Engineer: The target is an ASCH domain-containing protein from Alphaproteobacteria, possibly a single domain of it: MNIALKAGLWYAYGRDARQDIQSRTTFQAVIAGERVSTTRFLSWPGHRRWAALKPGDLVRLYADRDMKGNSLVVEIESSRDINLATCSEELIQLWSRCEGWSVSKGRGLGKALGPALWLRHKLVHVDPQTAPAQASLF

The starting minibinder is: MTEEQLEAIIEAIAEMALEAFDEKFPGNKSYSREKVYDALEKEVRKNSPEIDSMTREEIIKLAKNLASAKIIIDYEKKQ

This is the structural model for those sequences.
Amino acid sequence: MNIALKAGLWYAYGRDARQDIQSRTTFQAVIAGERVSTTRFLSWPGHRRWAALKPGDLVRLYADRDMKGNSLVVEIESSRDINLATCSEELIQLWSRCEGWSVSKGRGLGKALGPALWLRHKLVHVDPQTAPAQASLF
Amino acid sequence: MTEEQLEAIIEAIAEMALEAFDEKFPGNKSYSREKVYDALEKEVRKNSPEIDSMTREEIIKLAKNLASAKIIIDYEKKQ
Repeated sequence: MNIALKAGLWYAYGRDARQDIQSRTTFQAVIAGERVSTTRFLSWPGHRRWAALKPGDLVRLYADRDMKGNSLVVEIESSRDINLATCSEELIQLWSRCEGWSVSKGRGLGKALGPALWLRHKLVHVDPQTAPAQASLF
Repeated sequence: MTEEQLEAIIEAIAEMALEAFDEKFPGNKSYSREKVYDALEKEVRKNSPEIDSMTREEIIKLAKNLASAKIIIDYEKKQ
């Protein structure tokens, strides 16, 4: 599969069950359809690579920063600026549903890091995994 | 600041630090994400009373300082 942007983007951040929280990694949340957007703060050095993406571009995202093993492909649907600290309640509630993070987390991030680029995306493909062992439970 | 907001800030700082680290030291991918988060969480919580009063520029500077190989390498040496 061709990628509009090179495999220099990785995605799988997120704290999961290490804190006795029922959360999923970012990668798992995208696969589950629970996360359909990403937020890249303008203060952050890597944001320019995301800012070059246009609607229709295909991007390969990796579960781990070594960019080997599990990956998926998303199609960029839209890109816009957002200020999570100051944007309307309606906008941050939409962001919360798309990002899979609470409004409270969003407001905190916006206060701490300032304006961001917000990209909505659609899952196109998940690379095959090792054959599932659970298929033999019957 | 709530624990939820602090957790989100820790995650954002860790992401910034790992991206900056990878740009500075391309090819050095030996660190696990989990260990990096733990090390950075420890450093952020050490500055937690101050982070509420820090400006955006100061938080970015903290993230860049934590992106230095020293923090990540020191954490790996403890394992």

Analyst: All structures and binding changes here are computational predictions, not experimental observations.

Engineer: What does R33E do in the binder's second helix?

Analyst: It is predicted to be tolerated. Arg33 rests against the target's Tyr13, while Glu33 lies against its Trp10 and Arg65. Reversing the charge trades neighbours without a net gain, so the starting design remains the running best.

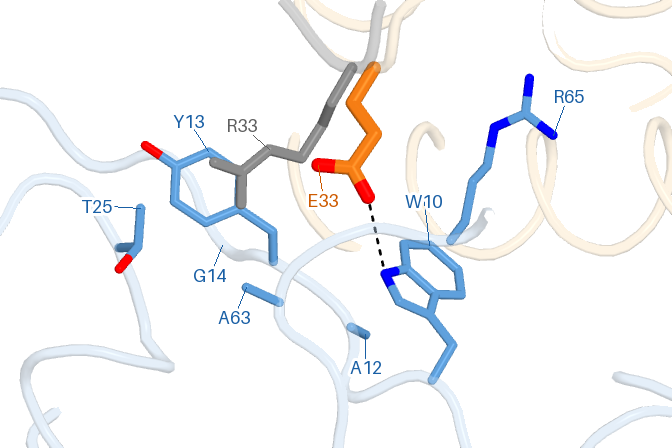
R33E near target Trp10, Tyr13 and Arg65, with the old side chain gray, the new one orange and target residues blue. In every panel, a dashed line is a polar contact in that particular model; some don't hold up in repeat predictions, and the text doesn't count them.

Engineer: And R56V, in the third helix?

Analyst: That variant is expected to be a weaker binder. Arg56 lies along the target's Leu113 and Gly114, and a short, branched valine may lack the reach. Its placement is too uncertain to confirm that.

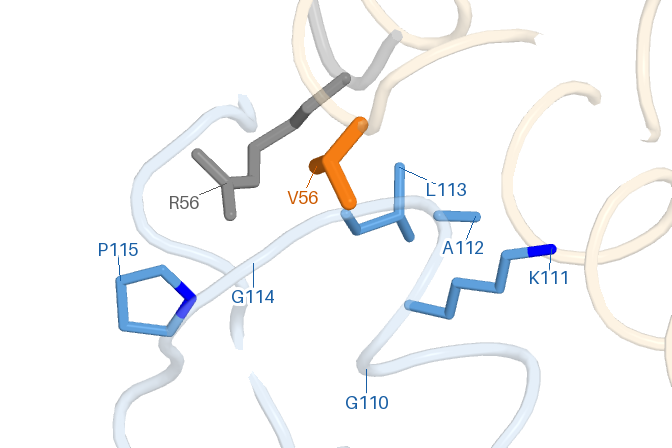
R56V beside target Lys111, Ala112, Leu113 and Gly114.

Engineer: How about E4G, early in the first helix?

Analyst: The modelled interface deteriorates. Glu4 hydrogen-bonds to the target's Ser102 and Ser104 and touches its Lys105. No reliable pose emerges, but glycine cannot supply those side-chain contacts and may also loosen the helix.

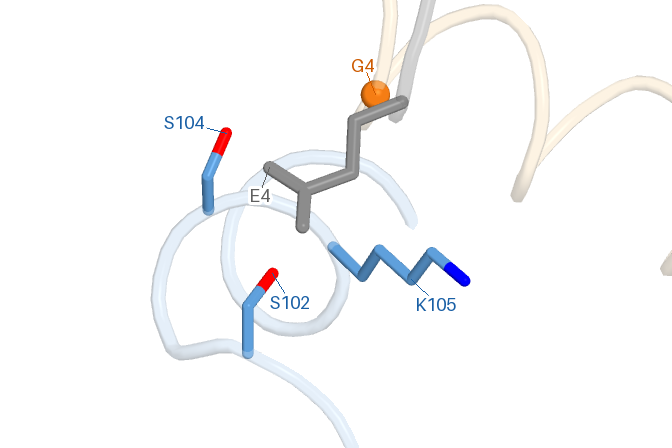
E4G, laid onto the earlier pose, with target Ser102, Ser104 and Lys105.

Engineer: What about I9R, in the same helix?

Analyst: It comes out behind in the prediction. Ile9 makes a nonpolar contact with the target's Ala112. A long, charged arginine probably suits that spot poorly, though its position is unresolved.

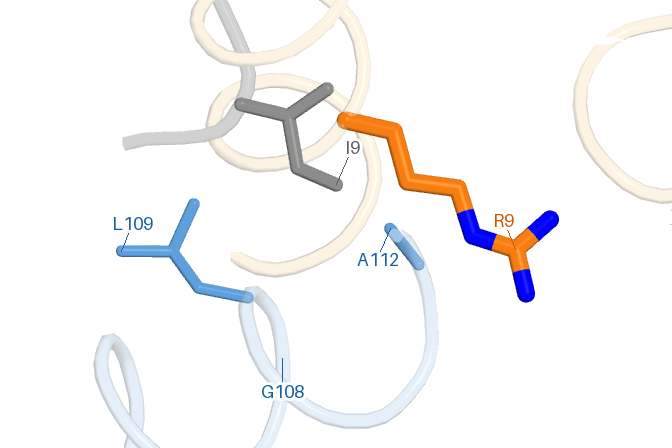
I9R facing target Gly108, Leu109 and Ala112.

Engineer: Suppose E4R and L18F in the first helix come with Y37W in the second?

Analyst: The combination is predicted to be damaging. It replaces the acid beside target Lys105 with a positive charge. It also enlarges Leu18, which meets the target's Trp10 and Arg65, and Tyr37, which meets its Tyr13 and Arg15. Repulsion or crowding is plausible, but the pose is uncertain and no substitution can be singled out.

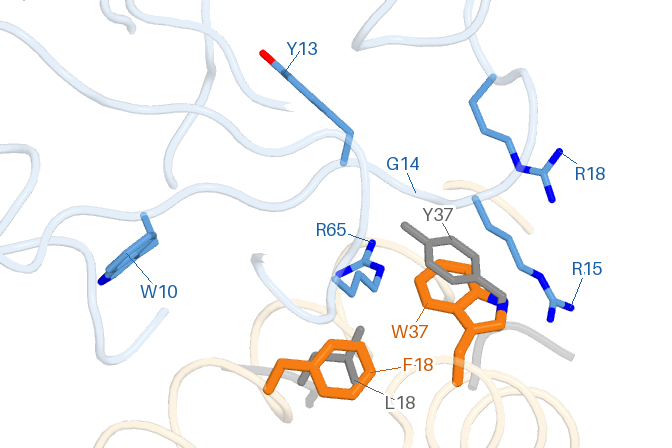
Y37W and L18F with target Trp10, Tyr13, Arg15 and Arg65.

Engineer: And E4Y with Y31S in the loop and E34R in the second helix?

Analyst: This variant is expected to be a weaker binder, with no dependable placement. Beforehand, binder Tyr31 only grazes target Arg65, and binder Glu34 has no lasting partner. Losing Glu4 could explain the result, as with glycine, but the other substitutions may contribute.

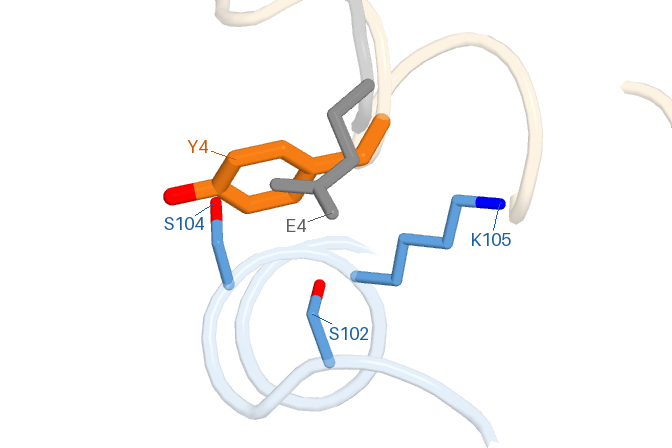
E4Y, laid onto the earlier pose, near target Ser102, Ser104 and Lys105.

Engineer: What happens with E15Q in the first helix, plus R56Q and S68N in the third?

Analyst: The modelled interface improves, making this the running best. Gln15 keeps the glutamate's contact with target Trp44 but gives up target Tyr13 and a salt bridge to target Arg40. Gln56 exchanges the arginine's packing for hydrogen bonds to the target backbone at Gly110 and Lys111, which a valine side chain could not form. Residue 68 has no steady target contact either way. Credit belongs to the set.

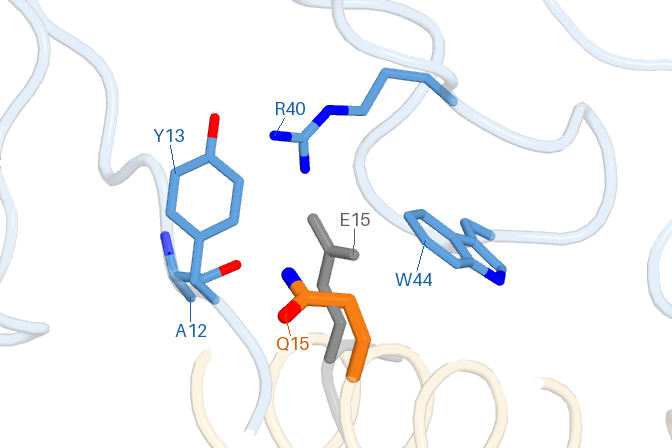
E15Q with target Tyr13, Arg40 and Trp44.

Engineer: From there, what does Q5D do in the first helix?

Analyst: It is predicted to be severely damaging. Gln5 hydrogen-bonds to the backbone of target Ser104 and rests on target Gly108. Aspartate is shorter and lacks the amide donor, which may explain the loss, although the complex cannot be placed with confidence.

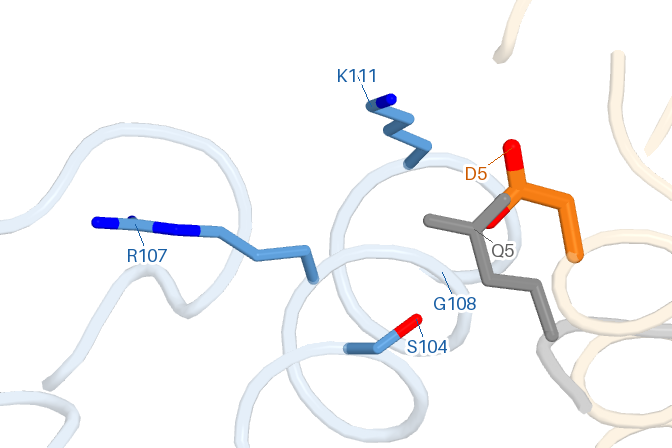
Q5D near target Ser104, Arg107, Gly108 and Lys111.

Engineer: And A20F, farther along that helix?

Analyst: It comes out far ahead in the prediction and becomes the running best. Ala20 scarcely reaches the target's Pro45, whereas Phe20 packs against it. Aromatic rings sit well on proline, a likely source of the gain. Binder Ala12 also picks up target Leu113, while binder Gln56 loses its bond to target Gly110.

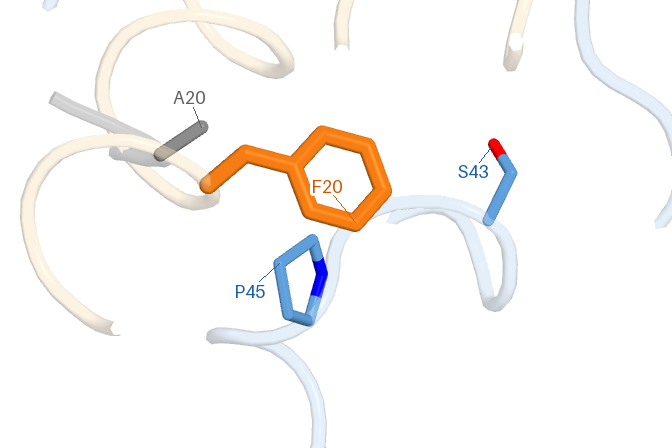
A20F beside target Ser43 and Pro45.

Engineer: What about M16G, one turn back?

Analyst: The prediction is essentially unchanged, so Met16 stays. It covers the target's Ser43 and Trp44, while glycine only brushes Trp44. The binder's Phe20 and Ile60 now meet that tryptophan, perhaps compensating, though its Gln15 and Glu19 lose touch with it.

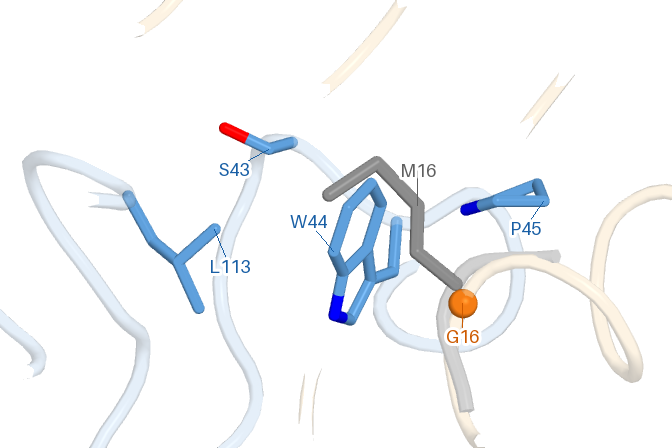
M16G with target Ser43, Trp44, Pro45 and Leu113.

Engineer: How does E19D fare, in the same helix?

Analyst: The modelled interface deteriorates. Glu19 lies across the target's Trp44 and Pro45 and hydrogen-bonds to its Gly46 backbone. Asp19 retains only the proline contact, and binder Ala12 loses its backbone bond to Trp44, although new bonds form at target Arg65 and Asp66. The charge is unchanged, so length appears to matter.

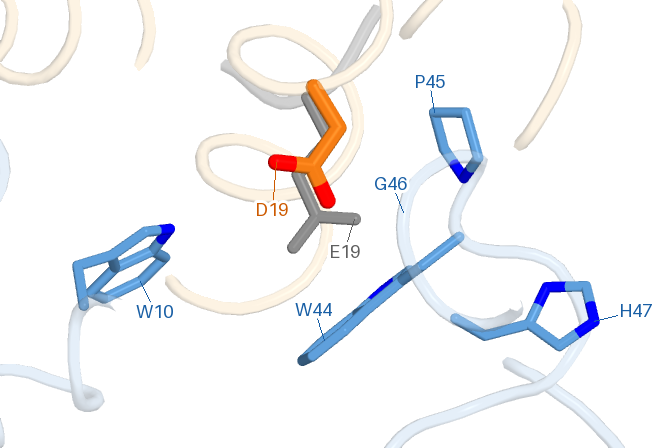
E19D near target Trp44, Pro45 and Gly46.

Engineer: And E11D, earlier in that helix?

Analyst: It is predicted to be tolerated, leaving the running best as it is. Glu11 forms a salt bridge with target Arg18, and Asp11 pairs with target Arg15 instead. Having another arginine nearby seems to accommodate the shorter acid.

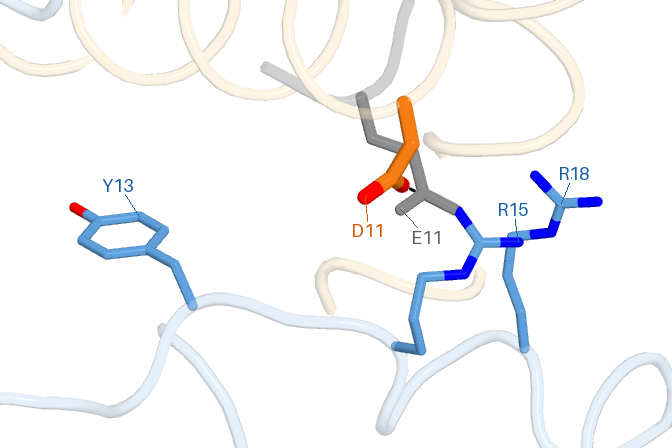
E11D with target Arg15 and Arg18.

Engineer: What does Y37L do in the second helix?

Analyst: It comes out level in the prediction and is not kept. Tyr37 touches the target's Tyr13 and Arg15 and hydrogen-bonds to the Tyr13 backbone. Leucine keeps only the Tyr13 packing, but a new salt bridge from binder Glu41 to target Arg15 may offset the loss.

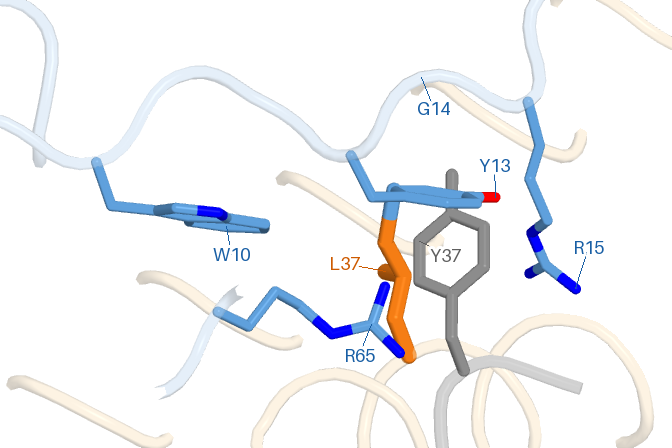
Y37L beside target Tyr13, Arg15 and Arg65.

Engineer: And S32G, in the loop before that helix?

Analyst: The modelled interface holds steady, and Ser32 remains. Neither residue engages the target consistently in this comparison, which fits the neutral result.

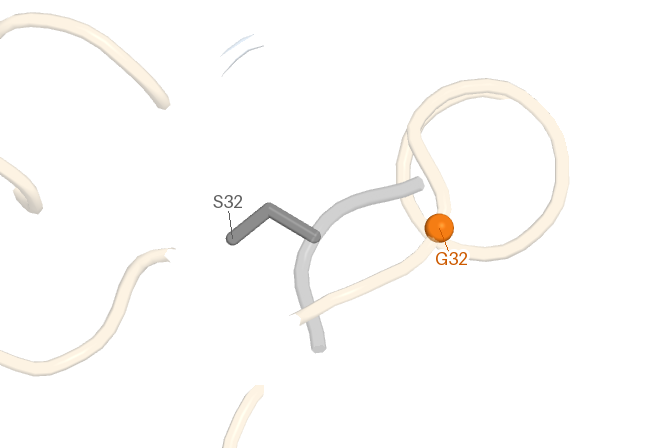
S32G, with the old binder laid onto the new pose and no target residue close enough to draw.

Engineer: What about E34Q, just inside the second helix?

Analyst: It is predicted to be advantageous and becomes the running best. Glu34 has no stable partner, but Gln34 hydrogen-bonds to target Arg65. The binder's Ser32 and Arg33 gain bonds to target Asp66, and Arg33 also to the Arg65 backbone, while binder Asp22 loses its salt bridge to Arg65. Removing a negative charge near Asp66 may let these segments settle together.

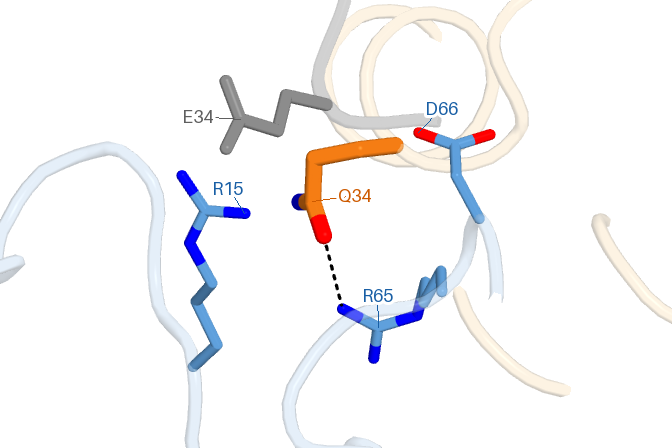
E34Q, with the old binder laid onto the new pose, near target Arg15, Arg65 and Asp66.

Engineer: Suppose F20A and Q34E are combined with E41K in the second helix?

Analyst: That variant is expected to be a much weaker binder. Ala20 hardly meets target Pro45, Glu34 drops the bond to target Arg65, and Lys41 loses the glutamate's salt bridge to target Arg18. The binder also shifts position. Undoing two favourable substitutions probably contributes, so the lysine's own effect is unknown.

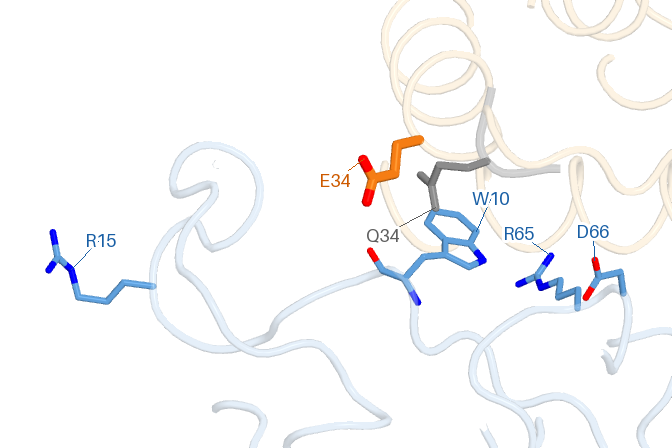
Q34E with target Trp10, Arg15, Arg65 and Asp66.

Engineer: Which design is best overall?

Analyst: The one carrying E15Q, A20F, E34Q, R56Q and S68N. It is expected to be a much stronger binder than the start, and its interface is modelled with confidence: MTEEQLEAIIEAIAQMALEFFDEKFPGNKSYSRQKVYDALEKEVRKNSPEIDSMTQEEIIKLAKNLANAKIIIDYEKKQ

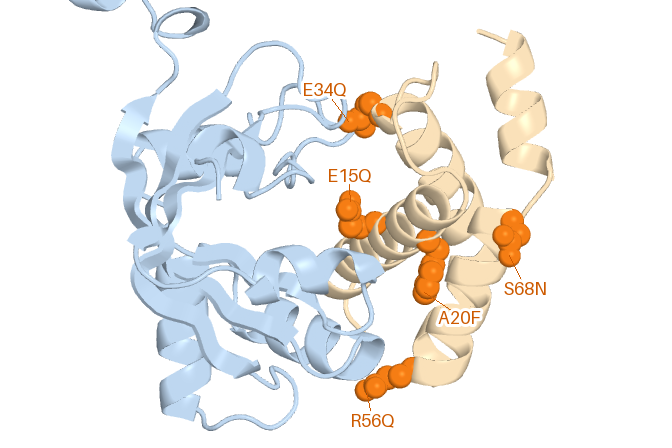
The final complex, with the target pale blue, the binder pale orange and side chains that differ from the start as orange spheres.

Engineer: What does this target want from a binder?

Analyst: The predictions favour a first helix that spans two patches. Along the target's Ser104 to Ala112 stretch, they favour glutamate at binder position 4, a hydrogen-bonding glutamine at 5 and nonpolar isoleucine at 9. At the target's Trp44 to Gly46, they favour a full-length glutamate at 19 and an aromatic ring at 20.

Beyond that helix, glutamine at 34 suits the target's Arg65 and Asp66 loop. Glutamines at 15 and 56 are supported only as part of a set. Positions 11, 16, 32, 33 and 37 each tolerate the single substitution tried there.

The predictions argue against glycine at 4, aspartate at 5 or 19, arginine at 9 and valine at 56. Reach and hydrogen-bonding ability appear to matter alongside charge, even on a target offering so many arginines.